Shaping a nanobody against a YaaL family protein

An arginine stood out on the helical face of our target, a YaaL family protein from Bacillota. Its charged tip lay among aromatic side chains, beside a hydrophobic patch edged with glutamates and lysines. We followed a nanobody at this site as a script made mutations, each time in the best version so far, the working design. Every structure and every change in binding was a computed estimate, and none was checked by experiment.

The target sequence: MVYSQFSLAEDQVVEESPAEDLGTLIEQARQEWLNAKAYFDSVDDPDLVDYAVYSVEAAERKYMYLLKKAKDGLKPAGG

The starting nanobody, numbered sequentially rather than by an antibody scheme: QVQLVESGGGVVQPGRSLRLSCAASGSTDDIIYMGWYRQAPGKQRELVASIYIITGNTNYADSVKGRFTISRDNSKNTMYLQMNSLKPEDTAVYYCYAEGISEDGGRPPFLAHYWGQGTQVTVSS

The two are predicted to dock like this:
């Protein structure tokens, strides 16, 4: 089922590639990181502090990973 | 460790232009994201424009879209904000901002952030 759809996609390869999808993912990850920091800044409950810290660190690691992936995968021709 | 120094602020009349500069020094190869924030008296700091160094993707606040342009020098140590058609509402302290990935120091890589000292832009008749 899914395989037959991809075998007919050759004509669509000429159109816009999903390279900007990574750029969208990077921006989303940055926004998630900013949201996690805002939550950490607002938390008053001692039982939630560790959760808030780990949430910021996880979001930061995702953001850094996507930036590294962009650096490794896009190797700019002019740059 | 990165240092950021802004320049180019001033007092101008509505409808005029200014070009802000942000000179970066230190571990500038670590920088992966740069931008301009602004803060008017009594208001929260807000993003004005930003650029991802690796992809070149830019973002603009809706209030400046079509009027402001972020760019970088070929040396890649200086970022600019071209500010056209300035309005009184653009009056603020403008801050240069950067994020870098730091790998040295015997610890796992971490995301560092850096701020400039700010430059005043006043749009007034």
């Amino acid at each position: 089922m899914v395989y037959s759809q991809f075998s007919l996609a050759e004509d669509q390869v000429v159109e816009e590639s999903p390279a900007e999808d990574l750029g969208t993912l990077i921006e989303q990850a940055r926004q998630e990181w900013l949201n996690a920091k805002a939550y950490f800044d607002s938390v008053d409950d001692p039982d939630l502090v560790d959760y808030a810290v780990y949430s910021v660190e996880a979001a930061e690691r995702k953001y850094m990973y996507l930036l590294k992936k962009a650096k490794d995968g896009l190797k700019p021709a002019g740059g | 460790q990165v240092q950021l120094v802004e320049s180019g602020g001033g007092v101008v009349q509505p409808g005029r232009s200014l070009r802000l500069s942000c000179a970066a020094s230190g571990s500038t190869d670590d920088i992966i994201y740069m931008g301009w924030y602004r803060q008017a008296p009594g208001k929260q700091r807000e993003l004005v424009a930003s650029i991802y160094i690796i992809t070149g993707n830019t973002n603009y606040a809706d209030s400046v879209k079509g009027r402001f342009t972020i760019s970088r020098d070929n040396s890649k140590n200086t970022m600019y904000l071209q500010m056209n058609s300035l309005k009184p509402e653009d009056t603020a302290v403008y801050y240069c901002y950067a994020e870098g990935i730091s790998e040295d120091g015997g610890r796992p890589p971490f995301l560092a952030h850096y701020w400039g000292q700010g430059t005043q832009v006043t749009v007034s008749s």

That arginine was Arg30. In the starting model it formed a salt bridge with the binder's Glu99 and a hydrogen bond with the binder's Tyr33. Nearby, the binder's Tyr52 lay against target Ile26, Arg30 and Tyr63, while its Leu111 nestled among target Trp33, Glu60, Tyr63 and Met64.

The first step was Y97W, at the base of CDR3, and predicted affinity fell. Tyr97 had only grazed the target's Arg30. With tryptophan there, the nanobody could not be placed reliably, so the idea that the larger ring crowded the site remained a guess.

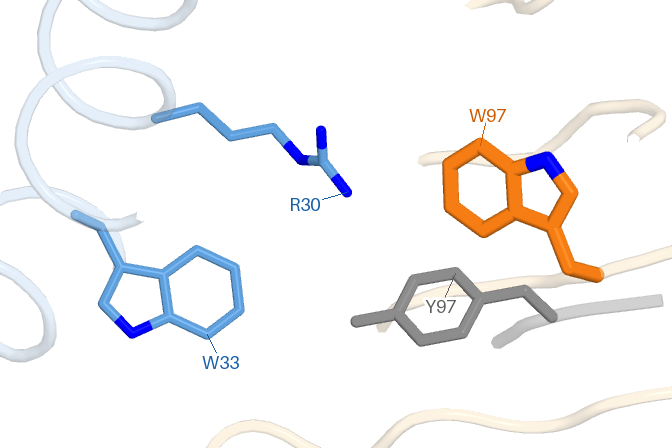
Y97W beside target Arg30 and Trp33, with the old side chain in gray, the new one in orange and target residues in blue. The close-ups each come from a single predicted structure, whose polar contacts are dashed; a bond that most other predictions lack is treated as absent in the text.

E99R, in CDR3, sent predicted affinity sharply down. Besides pairing with target Arg30, Glu99 had hydrogen-bonded to target Tyr63 and rested against Trp33. The variant had no trustworthy pose, but reversing the charge probably turned attraction to Arg30 into repulsion.

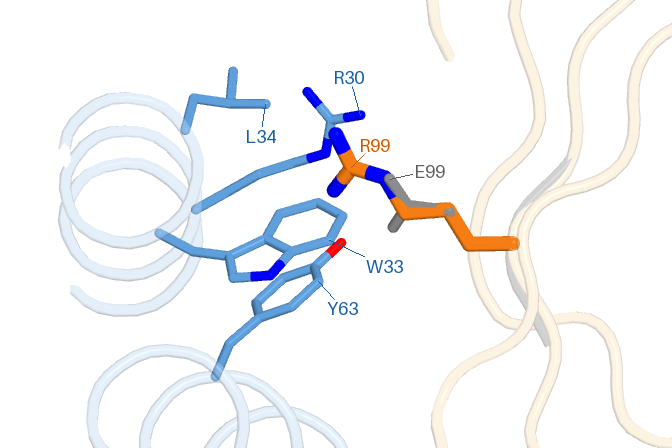
E99R laid onto the earlier pose, with target Arg30, Trp33, Leu34 and Tyr63.

With Y33E, in CDR1, predicted affinity fell. The binder's tyrosine had both hydrogen-bonded to target Arg30 and lain against it. An acid might seem a natural partner for arginine, yet no dependable binding geometry emerged, perhaps because glutamate lacks the flat surface of a ring.

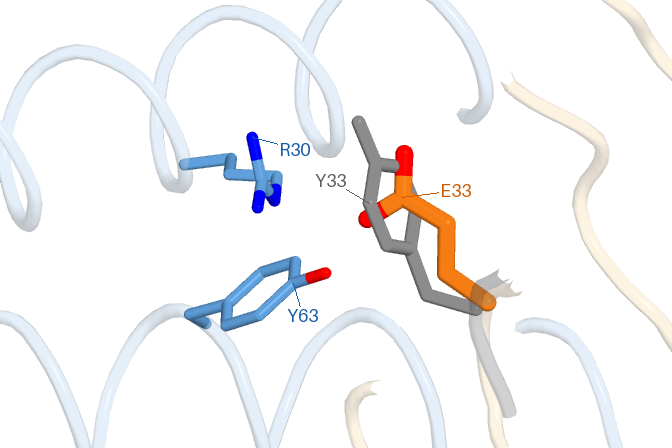
Y33E superimposed on the earlier pose, near target Arg30 and Tyr63.

Next came E99Y, and a large fall in predicted affinity. Glu99's links to target Arg30, Trp33 and Tyr63 gave way to an uncertain pose. Since a neutral replacement had also fared badly, repulsion alone seemed an incomplete account of this position. The site probably favored the carboxylate itself, although both replacements were also bulkier.

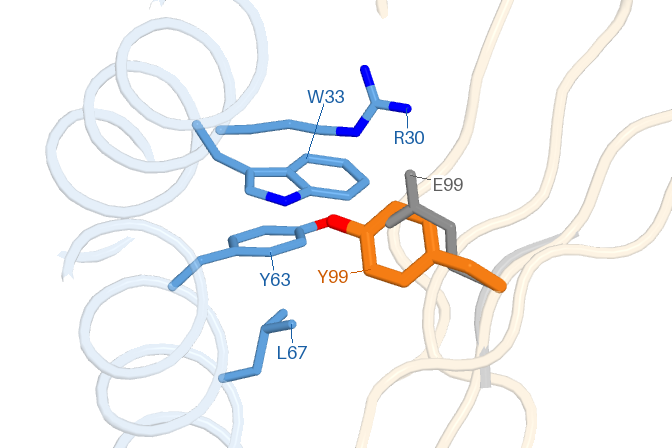
E99Y placed on the earlier pose, among target Arg30, Trp33, Tyr63 and Leu67.

I32V, in CDR1, raised predicted affinity. Isoleucine had leaned on the target's Leu67, and valine, also branched and hydrophobic but one carbon smaller, did the same, so the contacts did not explain the gain. Val32 entered the working design.

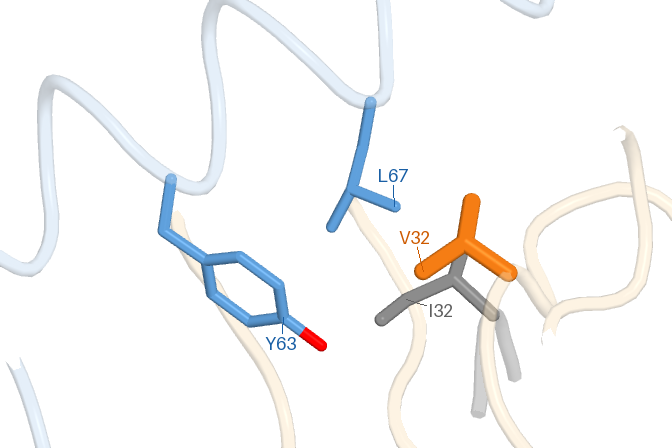
I32V beside target Tyr63 and Leu67.

The CDR2 pair Y52F+I54K left predicted affinity about level. Phe52 kept the ring's contacts with target Ile26, Glu27, Arg30, Tyr63 and Leu67, but had no hydroxyl to bond with Glu27. Lys54 still met target Ala70 and Lys71, though no longer Leu74. Meanwhile the binder's Asn57 replaced Asn59 as a hydrogen-bond partner of Glu27, and its Thr55 reached target Gly23. These gains may have offset the losses. Neither mutation was kept.

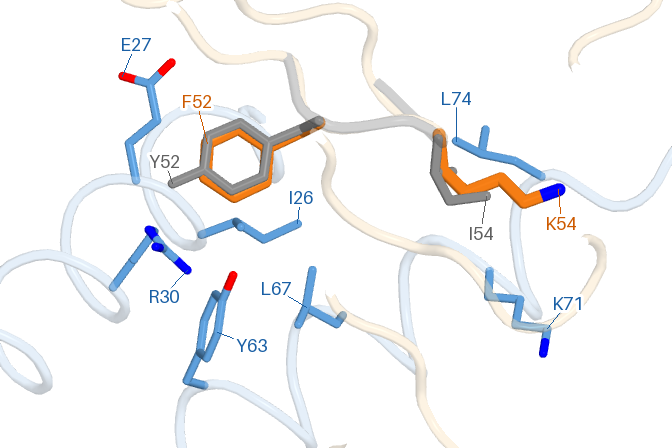
Y52F+I54K with target Ile26, Glu27, Arg30, Tyr63, Leu67, Lys71 and Leu74.

After P109E, in CDR3, predicted affinity rose. The glutamate preserved the backbone hydrogen bond that proline had made to target Arg61, and it also lay against target Lys68 and formed a salt bridge with it. The binder's Glu103 lost its own bridge to that lysine, so the benefit may have come from a better-placed pairing. Glu109 joined Val32 in the working design.

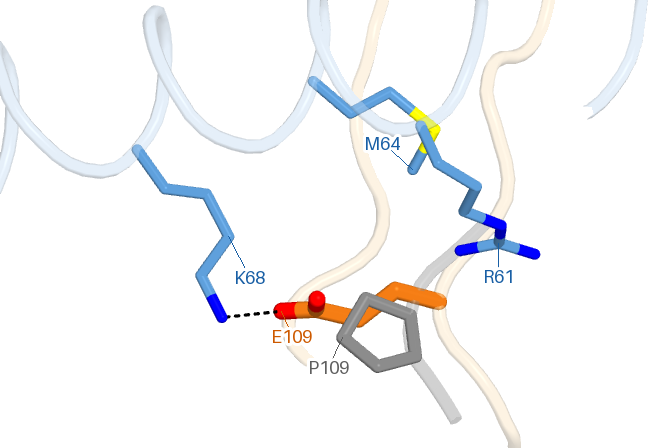
P109E near target Arg61, Met64 and Lys68.

D29G+Y52S, spanning CDR1 and CDR2, brought a steep fall in predicted affinity. Asp29's backbone hydrogen bond to target Lys71 dwindled to a faint touch. Ser52 held no consistent contact where tyrosine had covered target Ile26, Glu27, Arg30 and Tyr63, although the binder's Thr55 picked up target Gly23. Losing the ring looked the likelier cause, but this step could not separate the two mutations.

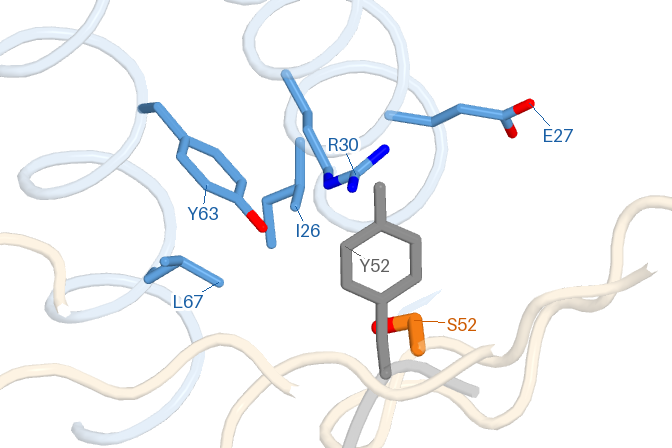
Y52S facing target Ile26, Glu27, Arg30, Tyr63 and Leu67.

D29Y made little difference to predicted affinity. The backbone hydrogen bond to target Lys71 survived, as a main-chain bond can when the side chain changes. The new ring also settled against that lysine, to no evident advantage, and the working design kept Asp29.

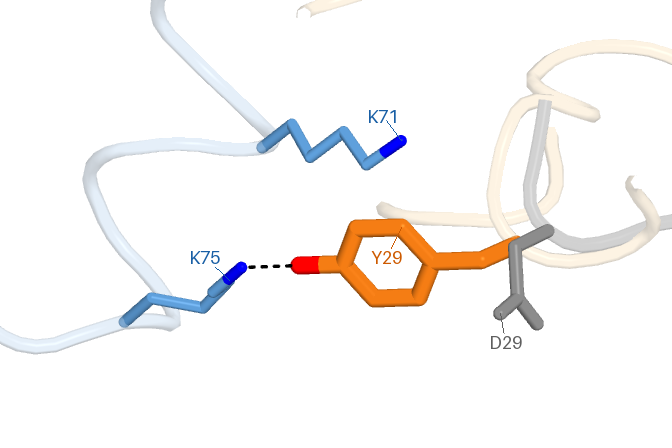
D29Y beside target Lys71 and Lys75.

Y33E then returned, now alongside Val32 and Glu109, and predicted affinity fell heavily. Once more, removing the tyrosine that bonded to and supported target Arg30 left no reliable pose. This strengthened the inference that opposite charge alone could not replace it.

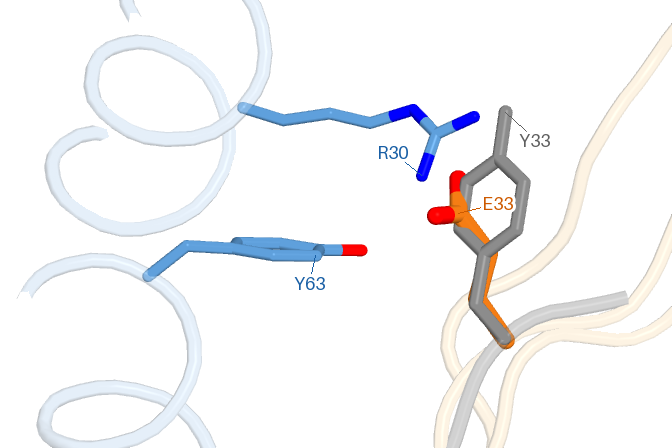
Y33E overlaid on the working design's pose, with target Arg30 and Tyr63.

Under Y52M+Y97E, predicted affinity dropped a long way. Met52 still touched target Ile26, Glu27 and Tyr63, but gave up the contact with Arg30 and the hydrogen bond to Glu27. The binder's Asn59 also let go of Glu27. Glu97, like the tyrosine before it, merely brushed Arg30 and formed no salt bridge. A flexible chain may have been a poor substitute for a ring, and an unpaired charge may have added to the cost.

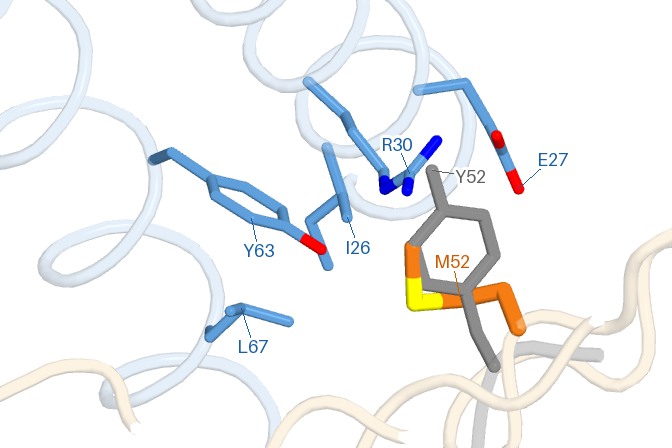
Y52M among target Ile26, Glu27, Arg30, Tyr63 and Leu67.

I54V+Y97W lowered predicted affinity. The shorter Val54 retained target Ala70 and Lys71 but missed Leu74. Trp97 pressed on target Arg30 more fully than tyrosine had, yet the binder's Tyr33 lost its hydrogen bond to that arginine, its Tyr52 traded Arg30 for target Leu67, and its Glu99 came away from target Trp33. The bigger ring plausibly disturbed its neighbors, in keeping with the fall for Y97W alone, though valine may have contributed.

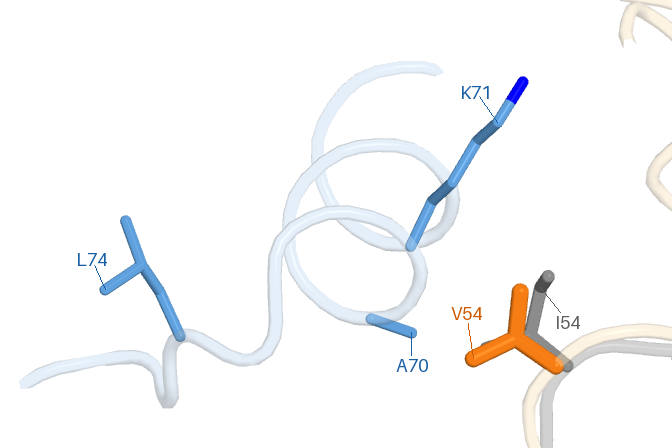
I54V against target Ala70, Lys71 and Leu74.

With Y33W+L111Y, predicted affinity plunged. The binder's new tryptophan lay on target Arg30 without tyrosine's hydrogen bond. In CDR3, Tyr111 kept target Tyr63 and Met64 but lost leucine's contacts with Trp33 and Glu60. Elsewhere, the binder's Asn59 and Glu109 lost their hydrogen bonds to target Glu27 and Arg61, respectively, and its Glu99 slipped off target Trp33, while its Pro108 gained target Met64. Such scattered changes suggested that one or both larger side chains had shifted the whole fit.

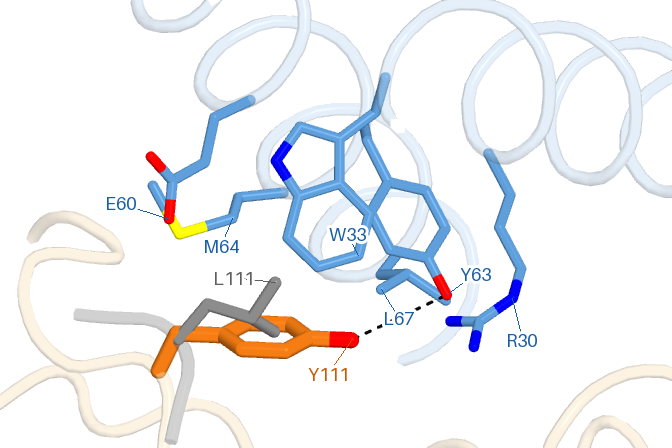
L111Y with target Arg30, Trp33, Glu60, Tyr63, Met64 and Leu67.

The next step, Y52I+I54V, reduced predicted affinity. Ile52 reached only target Ile26 and Glu27, leaving Arg30 and Tyr63. The hydrogen bonds to Glu27 from binder positions 52 and 59 both disappeared, though the binder's Asn57 found target Gly23. This time Val54 kept all of isoleucine's partners, target Ala70, Lys71 and Leu74, which pointed tentatively to the missing ring at 52.

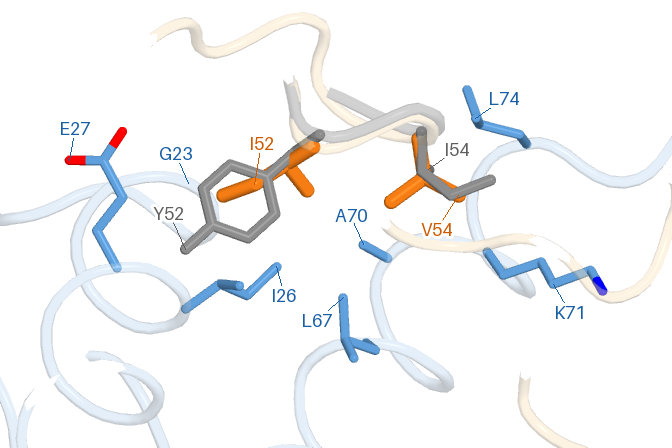
Y52I+I54V alongside target Gly23, Ile26, Glu27, Leu67, Ala70, Lys71 and Leu74.

D29V left predicted affinity essentially unchanged. Valine lost the backbone hydrogen bond to target Lys71 and made no lasting contact. The binder's neighboring Asp30, however, formed a salt bridge with that lysine, and its Leu111 gained a backbone hydrogen bond to target Glu60, possibly in compensation. The mutation was set aside.

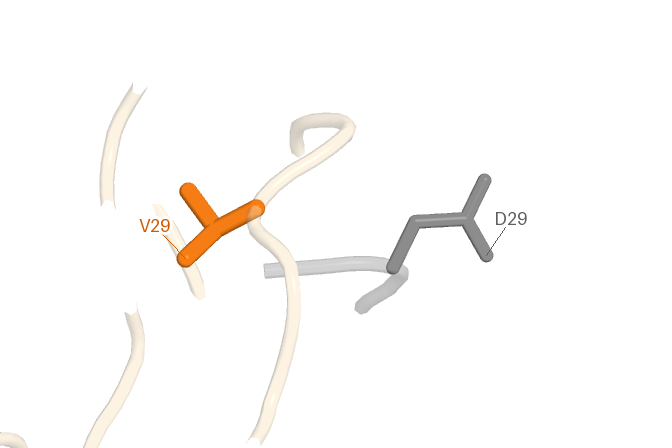
D29V with the old binder laid onto the new pose and no target residue near enough to draw.

With D29S, predicted affinity held roughly steady. Serine made the same backbone hydrogen bond to target Lys71 as aspartate. Aromatic, branched and small polar replacements had now all been tolerated, suggesting that this side chain mattered little. Asp29 stayed.

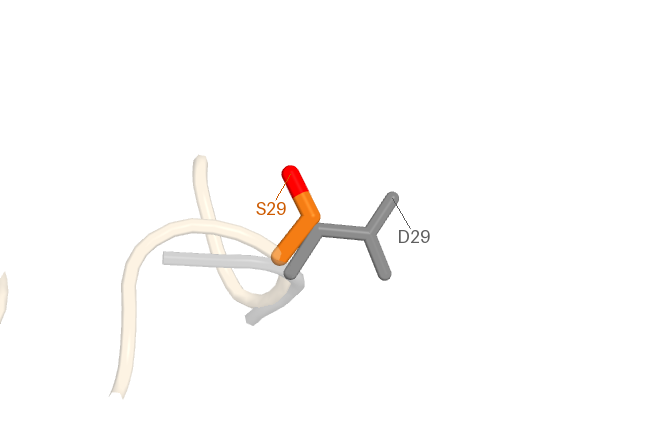
D29S, with no target residue close enough to appear.

I54F+H113E, in CDR2 and CDR3, lifted predicted affinity. Phe54 presented a broader hydrophobic surface to the same target residues as isoleucine, Ala70, Lys71 and Leu74. Glu113 kept histidine's contact with target Trp33 and added a salt bridge to target Lys37. The binder's Tyr52 gained target Leu67 and its Pro108 met target Lys68, while Glu109 lost both its packing and its salt bridge there. Fuller packing, the new charge pair or both could have produced the rise, and the two mutations were kept together.

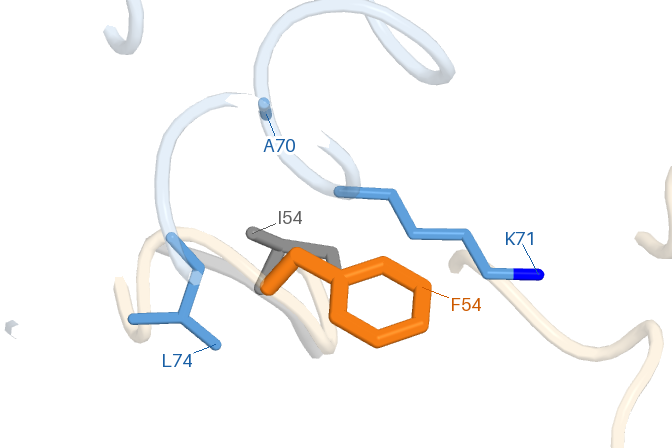
I54F against target Ala70, Lys71 and Leu74.

The best design overall therefore carried I32V+I54F+P109E+H113E. Its predicted affinity stood far above that of the start, and its interface was modeled with confidence.

Its sequence: QVQLVESGGGVVQPGRSLRLSCAASGSTDDIVYMGWYRQAPGKQRELVASIYIFTGNTNYADSVKGRFTISRDNSKNTMYLQMNSLKPEDTAVYYCYAEGISEDGGRPEFLAEYWGQGTQVTVSS

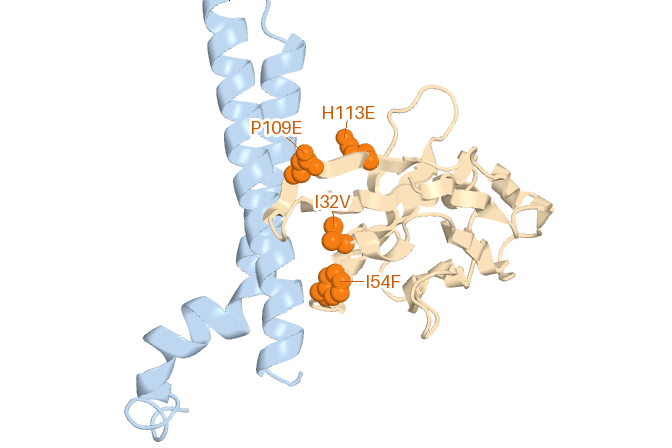
The whole final complex, with the target in pale blue, the binder in pale orange and side chains that differ from the start as orange spheres.

So what did this target want from a binder? Above all, the predictions favored an intact setting for its Arg30: glutamate at binder position 99, tyrosine at 33 and an aromatic ring at 52, joined in the final model by a hydrogen bond from the framework's Tyr37. Across the target's hydrophobic patch, they favored a compact valine at binder position 32, with Ile101 and Leu111 left in place and phenylalanine at 54, the last tested only together with Glu113.

At the rim, the predictions favored acids near the target's lysines, with binder Glu113 facing Lys37 and either Glu109 or Glu103 facing Lys68. Glu103 held that bridge in the final model, so the exact pairing was uncertain. Binder position 29 allowed considerable freedom. The changes to avoid were replacing the acid at 99, putting an acid at 33 and enlarging 97 to tryptophan. On the evidence of paired mutations only, the predictions also went against removing the ring at 52 and adding bulk at 33 and 111.